The binder covers a patch of helices on a DUF1465 family protein from Erythrobacteraceae, where acidic side chains lie among leucines, alanines and a valine.

The target's sequence: MPTRDINCEIIEELYSQALVLADDARTVFDLRRTDTAVQPDDLTRVALSIEGLRTTTRLMHVLAWLLNQRAYRSGELSAGQLARSGRLPDEPPADADNLALLEPATRALIEEGEALHARVARLDREWRANAGEPPVEELRGRITAAFARG

The binder, a nanobody, starts as: QVQLQESGGGLVQAGGSLRLSCAASGRTSSNYMMGWFRKAPGKEREFVAAILELSGSTYYADSVKGRFAFSRDNAKNTVYLQMNSLKPEDTAVYYCVAGDRYRINFSSASSYDYWGQGTQVTVSS

Folding the sequences together gives this model.
């Protein structure tokens, strides 16, 4: 059995952070809780709805990406399966005007979600770039991204 | 399983500056939030500042905004609190804190799982 690589540790760390953030996002943006809040004005209500959807979407895509990486490294997905399902979708950034209307804790959560998404996006680009270079069968003697495993 | 060690406290005259440091050891990869609280004699613990791990965003109590600056040295797993324009009311034991998950109420002491021993800051008039 091959030993775990440093990328596995990175994935597990990010996954733990993503779970914590997603749990807090569910609490903050759960629409069922509208009955417990002071009624915000129309602009604040729209800002919360827009940024909540964006944040939830960012976190959902991050978690899906991380779960696929974990499944590949555990042997549950092949390299080819990972390649077909593994791209991290782009997300529009939070709107600064919307953020200005939101409470500090809510803004902080949105910003943490953006930072996590950006970090995962950078890893996705870097790891795909490494995998893309060796499609000419040069292989580094290690597990490579989906394209090399066929 | 995080251990926090504060340093940099001391005696300073009003208007002066101090920089507190907090070194984290143990399993620090799970520190999602870090912050500072303070306790003055006869008062309850008070939120001072927080820094969120992923974004690096900082948040401050109203009483310290514009005077204190929270920063992080990524290479040393250390955070700092630069305290400028110190007032006698800033006299307190300052505690470094860390939580292993984000909590919506980052200004509440109950949101933090790990606490340092504290460092005394005394501001004389």
């Amino acid at each position: 059995m091959p030993t775990r690589d440093i990328n596995c540790e990175i994935i597990e760390e990010l996954y733990s952070q993503a779970l914590v953030l997603a749990d807090d996002a569910r609490t903050v943006f759960d629409l069922r809780r509208t009955d417990t809040a002071v009624q915000p004005d129309d602009l604040t209500r729209v800002a919360l709805s827009i940024e909540g959807l964006r944040t939830t979407t960012r976190l959902m895509h991050v978690l899906a990406w991380l779960l696929n990486q974990r499944a590949y490294r555990s042997g549950e997905l092949s390299a080819g399966q990972l390649a077909r399902s593994g791209r991290l979708p782009d997300e529009p950034p939070a709107d600064a005007d919307n953020l200005a209307l939101l409470e500090p804790a809510t803004r902080a959560l949105i910003e943490e979600g953006e930072a996590l998404h950006a970090r995962v996006a950078r890893l996705d680009r870097e790891w795909r770039a490494n995998a893309g270079e060796p499609p000419v069968e040069e292989l580094r003697g290690r597990i490579t991204a989906a394209f090399a495993r066929g | 399983q995080v251990q926090l060690q504060e340093s940099g406290g001391g005696l300073v005259q009003a208007g002066g500056s101090l920089r507190l440091s907090c070194a984290a050891s143990g399993r620090t990869s799970s520190n999602y939030m870090m912050g500072w609280f303070r306790k003055a004699p006869g008062k309850e613990r008070e939120f001072v500042a927080a820094i969120l791990e992923l974004s690096g965003s900082t948040y401050y109590a109203d009483s310290v905004k514009g005077r204190f600056a929270f920063s992080r040295d990524n290479a040393k797993n250390t955070v700092y609190l630069q305290m400028n324009s110190l007032k006698p009311e800033d006299t307190a034991v300052y505690y470094c804190v860390a939580g292993d998950r984000y909590r919506i109420n980052f200004s509440s002491a109950s949101s933090y799982d790990y606490w340092g021993q504290g460092t005394q800051v005394t501001v004389s008039s």

Every structure and binding effect here is a computed prediction, with no laboratory measurement behind it. Numbering runs sequentially along each chain, without an antibody scheme. Each candidate is built from and compared with the reference, the best design so far.

Would Ser55Leu disrupt binding, given that this CDR2 serine rests against the target's Glu111 and hydrogen-bonds to its Glu112? Yes, predicted binding suffers, and the starting design remains the reference. No reliable pose emerges, perhaps because leucine is too bulky for so close an approach.

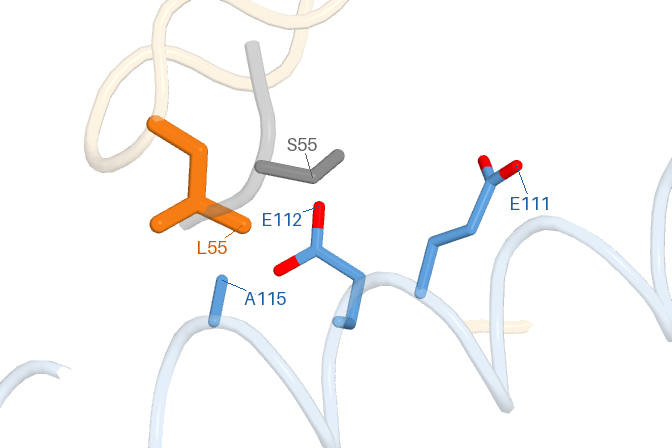
Ser55Leu beside the target's Glu111, Glu112 and Ala115, with the old side chain gray, the new one orange and target residues blue. The close-ups each come from a single predicted structure, whose polar contacts are dashed; some don't hold up in repeat predictions, and the text doesn't count them.

Is it true that Ser30His with Leu52Val would leave binding unaffected? Ser30 in CDR1 grazes the target's Glu13, and Leu52 in CDR2 leans on its Glu112. No, binding is predicted to drop. The binder's placement becomes uncertain; valine may reach less well, but neither swap is isolated.

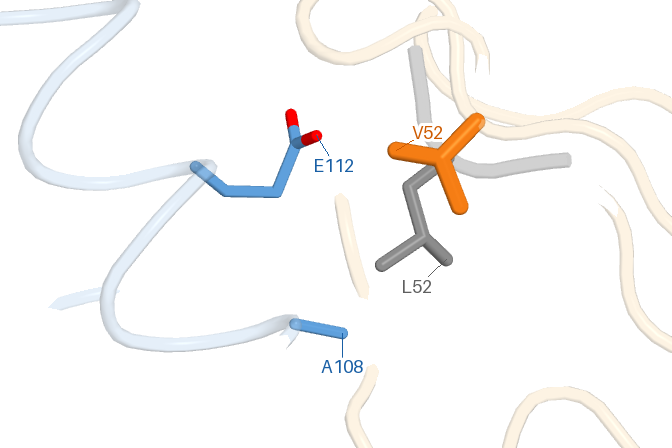
Leu52Val near the target's Ala108 and Glu112.

Are Ser29Gly, Ser55Asn, Tyr59Phe and Tyr102Asp tolerated together? Besides Ser55's contacts, Ser29 brushes the target's Glu13, Tyr59 meets its Ala108 and hydrogen-bonds to its Glu111, and Tyr102 in CDR3 lies against its Leu109. No, predicted affinity is lost, with no dependable pose. Phenylalanine lacks the bonding hydroxyl, and aspartate probably suits this oily spot among acids poorly.

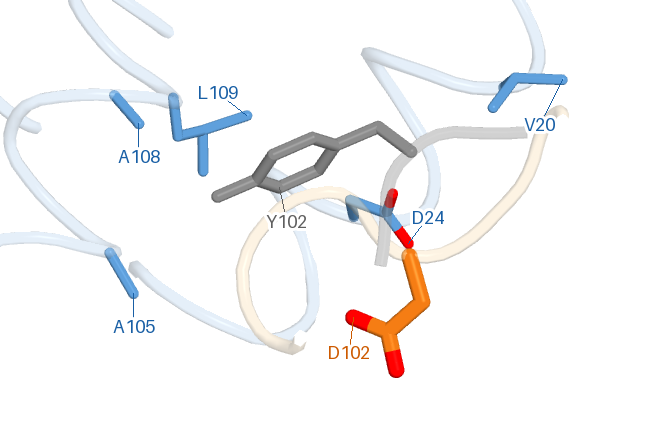
Tyr102Asp, laid onto the reference's pose, near the target's Val20, Asp24 and Leu109.

Would Tyr59Phe, Tyr102Gly, Arg103Lys and Phe106Trp disrupt binding? The tyrosines sit as before, Arg103 skims the target's Asp24, and Phe106 covers its Ala105 and Ala108. Yes, modelled binding weakens, and the pose is unresolved. Glycine removes a whole ring's worth of packing, though any of these swaps could be responsible.

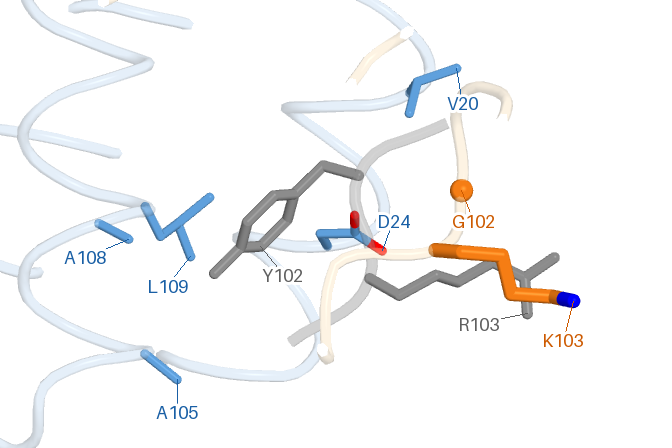
Tyr102Gly and Arg103Lys, laid onto the reference's pose, near the target's Asp24, Ala105 and Leu109.

Would Ser55Tyr leave binding unaffected, keeping a hydroxyl where serine bonds to the target's Glu112? No, binding is expected to fall, and no convincing pose appears. Taken with the leucine result, this suggests that position 55 has little room, even for a side chain able to hydrogen-bond.

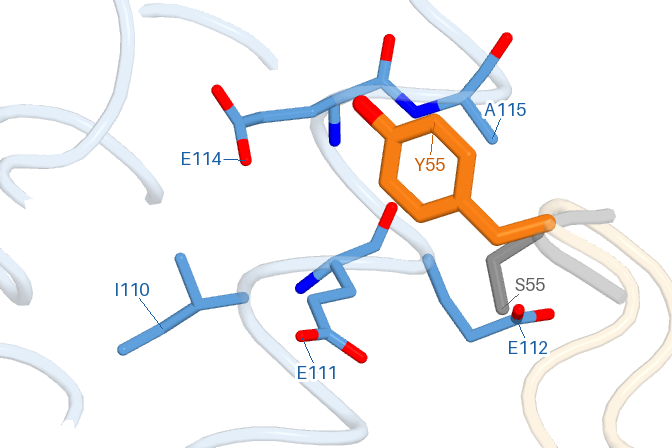
Ser55Tyr, laid onto the reference's pose, near the target's Glu111, Glu112 and Ala115.

Is Asp100Lys tolerated, at a CDR3 position with no lasting target contact? Yes, predicted affinity even improves, and this candidate becomes the reference. The lysine makes no steady contact either, so contacts do not explain the gain. Reversing a negative charge may suit the acidic target from a distance.

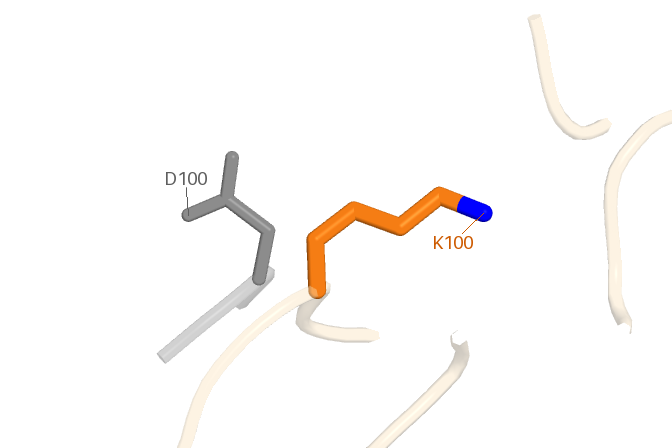
Asp100Lys, with no target residue close enough to draw.

Would Leu54Gly, Ser55Asp, Ser57Tyr and Tyr102Pro disrupt binding? Leu54 touches the target's Glu112 and Leu116, Ser55 and Ser57 hydrogen-bond to its Glu112 and Glu111 respectively, and Tyr102 meets its Leu21 and Leu109. Yes, predicted binding falls sharply, leaving no trustworthy pose. Lost packing and an acid placed beside two glutamates are plausible causes.

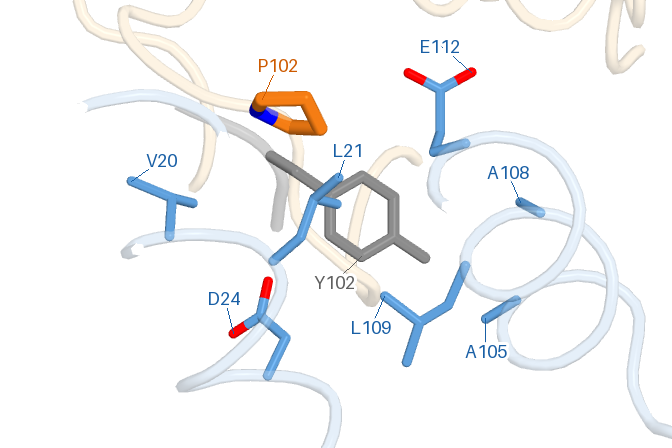
Tyr102Pro, laid onto the reference's pose, near the target's Leu21, Asp24 and Leu109.

Is it true that Glu53Lys with Ser55Ala would leave binding unaffected? Glu53 only brushes the target's Glu112 and Arg119, while Ser55 bonds to that glutamate through both side chain and backbone. No, binding is predicted to rise, and the pair joins the reference.

Lys53 settles against the target's Gln17, and Ala55 keeps the backbone bond to its Glu112. The binder's Tyr102 and Arg103 gain backbone hydrogen bonds to the target's Asp24. Removing another acid may help, and serine's hydroxyl looks dispensable here, but the swaps share the credit.

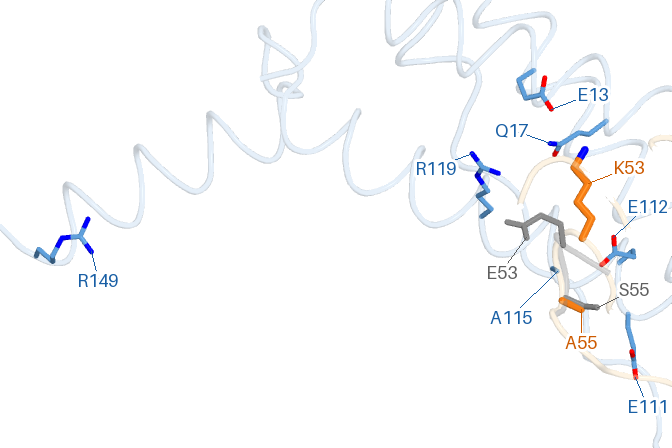
Ser55Ala and Glu53Lys near the target's Gln17, Glu111, Glu112 and Arg119.

Is Met33Asn tolerated, at a CDR1 position that makes no regular target contact? Yes, predicted affinity is about unchanged, so the reference stands. Asn33 grazes the target's Glu112. The binder's Arg27 gains a salt bridge to the target's Glu13 and its Asn31 bonds to the target's Gln17, while its Arg103 loses the bond to Asp24, perhaps evening things out.

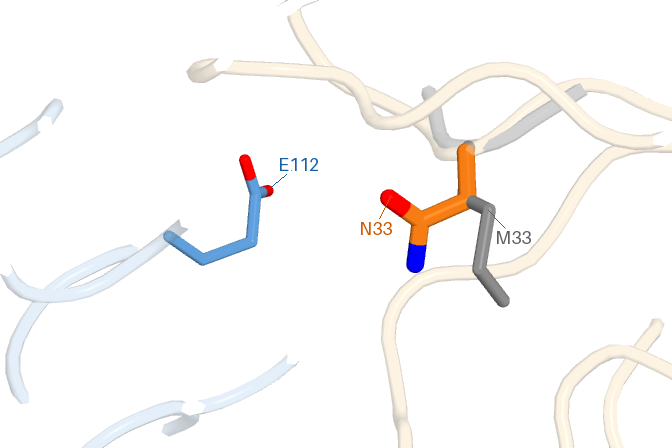
Met33Asn near the target's Glu112.

Would Leu52Thr disrupt binding, with the leucine now lying against the target's Ala108 and Glu112? Yes, computed binding weakens. Thr52 hydrogen-bonds to Glu112 but no longer reaches Ala108. The binder's Tyr102 shifts toward the target's Ala105 and Ala108, and both CDR3 backbone bonds to its Asp24 disappear. The new bond apparently fails to repay those losses in this setting.

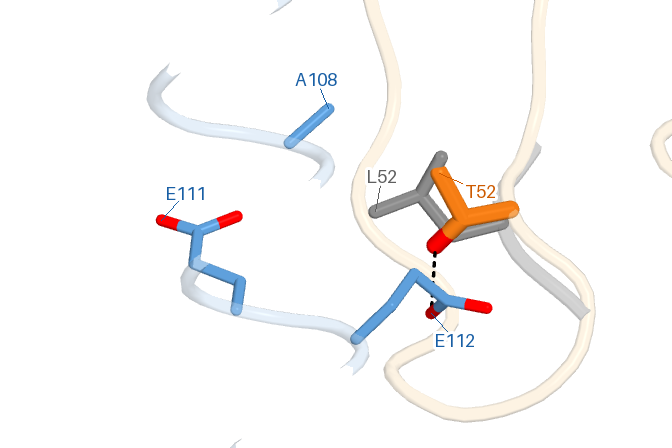
Leu52Thr near the target's Ala108, Glu111 and Glu112.

Would Leu52Val, Lys53Thr, Leu54Arg and Ser57Phe leave binding unaffected? In order, the old residues touch the target's Ala108 and Glu112, its Gln17, its Glu112 and Leu116, and its Glu111. No, predicted binding drops steeply, and the binder finds no settled position. Arginine might seem suited to an acidic surface, but this group probably disturbs CDR2's close fit.

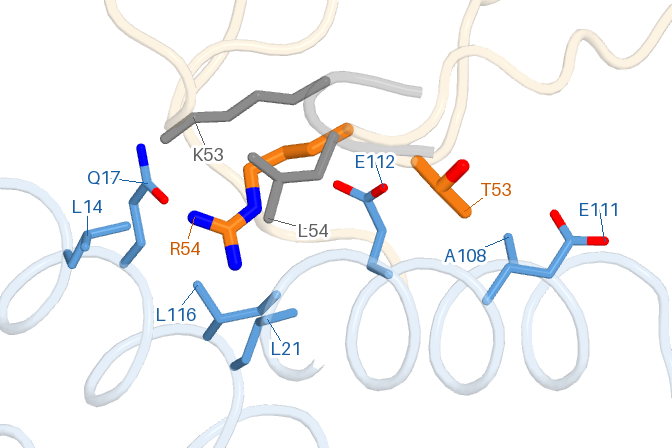
Leu54Arg and Lys53Thr, laid onto the reference's pose, near the target's Gln17, Glu112 and Leu116.

Is Phe106Ser tolerated, where the ring covers the target's Pro104, Ala105 and Ala108? No, much predicted affinity is lost. Serine makes no steady contact, and the binder's Tyr59 also lets go of the target's Pro104 and Ala108. In this reference, the ring seems both to cover a nonpolar patch and to support its neighbor.

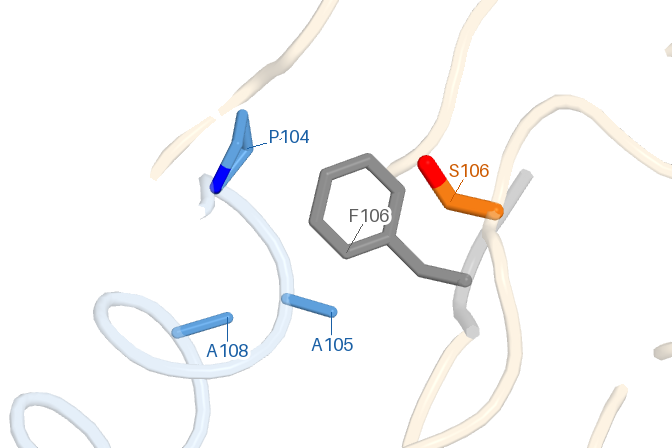
Phe106Ser near the target's Pro104, Ala105 and Ala108.

Would Met33Asn, Leu52Thr, Tyr102Ile and Phe106Ser together disrupt binding? Three are familiar, and Tyr102 currently touches the target's Val20, Leu21 and Glu112, with a backbone bond to its Asp24. No, predicted binding is enhanced, and the reference takes all four.

Ile102 keeps that backbone bond and packs against the target's Leu109 and Glu112, while Thr52 hydrogen-bonds to Glu112. Asn33 barely reaches the target, and Ser106 stays clear. The binder's Ser57, Tyr59 and Arg101 gain packing on the target's Ala108, Ala105 and Asp24 respectively, although Tyr59 and Arg103 each lose a hydrogen bond. Two swaps that hurt alone are thus accommodated, possibly because smaller side chains let the loops resettle together. Isoleucine is never tested alone, so it cannot take sole credit.

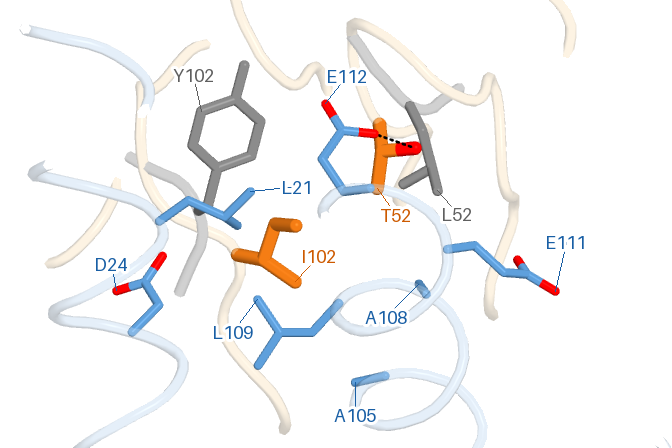
Tyr102Ile and Leu52Thr near the target's Asp24, Ala108, Leu109 and Glu112.

Is it true that Arg103Leu with Asn105His would leave binding unaffected? Arg103 just reaches the target's Asp24 and Ala105, and the binder's Asn105 has no persistent contact. No, binding is predicted to decline. Neither replacement engages the target, and the binder's Arg101 loses its packing against Asp24. Giving up a positive charge near that acid may contribute.

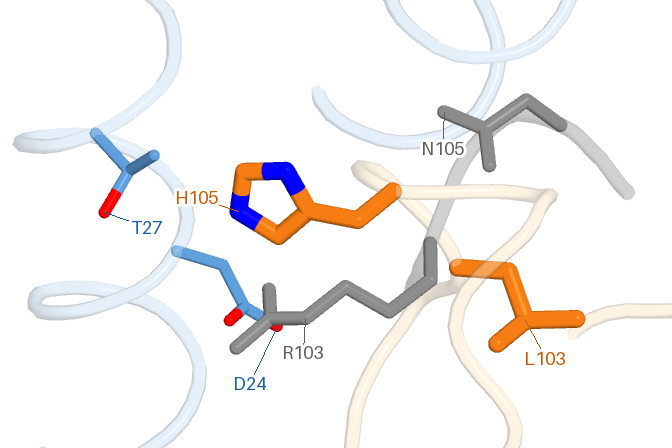
Arg103Leu and Asn105His near the target's Asp24 and Thr27.

Are Ala55Val, Ser57Lys, Tyr59Asn and Ile104Tyr tolerated? Ala55 and Ser57 hold the target's Glu111 and Glu112 between them, Tyr59 spans its Pro104, Ala105 and Ala108, and Ile104 touches its Ala105. No, predicted affinity falls heavily, with no credible pose. Crowding at the small positions and losing Tyr59's ring could both matter.

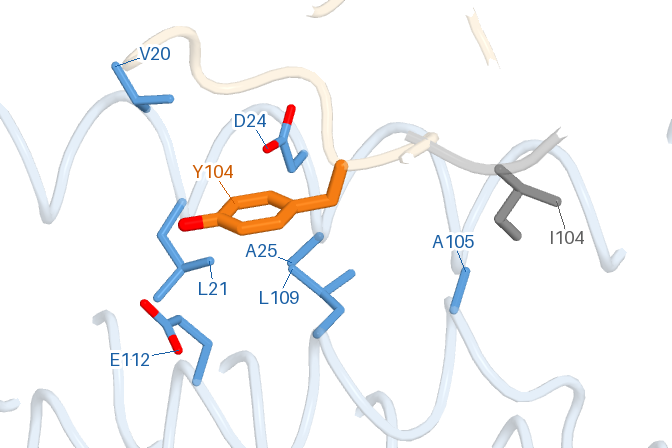
Ile104Tyr, laid onto the reference's pose, near the target's Asp24, Ala105 and Leu109.

Would Gly99Val disrupt binding, when this CDR3 glycine has no steady hold on the target? Yes, modelled binding worsens and the reference is kept. Valine makes no contact either. The binder's Thr52 gains packing on the target's Glu112, but its Ile102 loses the backbone bond to Asp24 and its Tyr59 leaves Ala105. The loop may need glycine's flexibility.

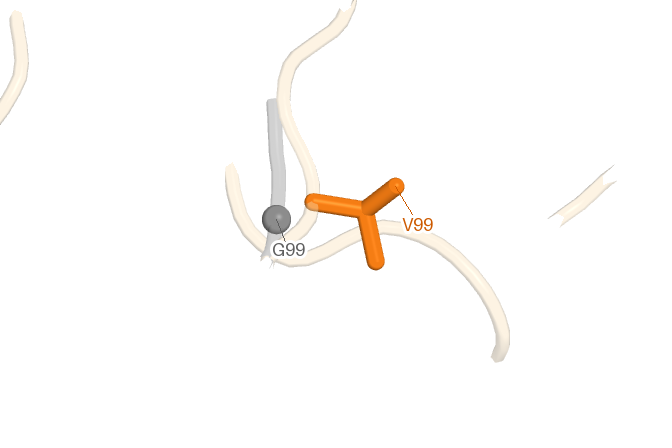
Gly99Val, with no target residue near enough to show.

The best design overall carries Met33Asn, Leu52Thr, Glu53Lys, Ser55Ala, Asp100Lys, Tyr102Ile and Phe106Ser. It is predicted to bind far better than the start, with moderate confidence in the modelled interface.

Its sequence: QVQLQESGGGLVQAGGSLRLSCAASGRTSSNYNMGWFRKAPGKEREFVAAITKLAGSTYYADSVKGRFAFSRDNAKNTVYLQMNSLKPEDTAVYYCVAGKRIRINSSSASSYDYWGQGTQVTVSS

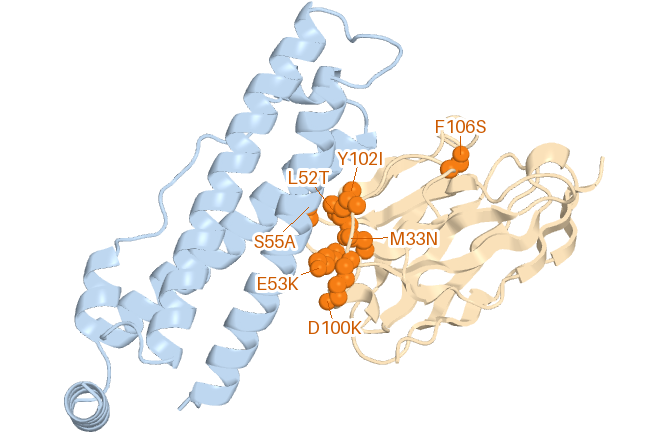
The final complex, with the target pale blue, the binder pale orange and side chains that differ from the start as orange spheres.

The predictions favor a CDR2 that fits closely around the target's Glu111 and Glu112. The binder's Thr52 and the backbone of residues 53 to 55 bond to Glu112, and a small Ser57 bonds to Glu111. Position 55 should stay small, while nonpolar Leu54 covers the target's Leu116 and aromatic Tyr59 its Pro104, Ala105 and Ala108.

In CDR3, they favor Arg101 forming salt bridges with the target's Asp23 and Asp24, a hydrophobic residue at 102 that meets its Leu109 and bonds through the backbone to Asp24, and Ile104 against its Ala105. Lysines in place of acids at binder positions 53 and 100 appear to suit this surface. The predictions discourage bulk at 55, valine at 99, and stripping the side chain from 102. Threonine at 52 and serine at 106 are favored only within the combined change, since each alone weakens predicted binding.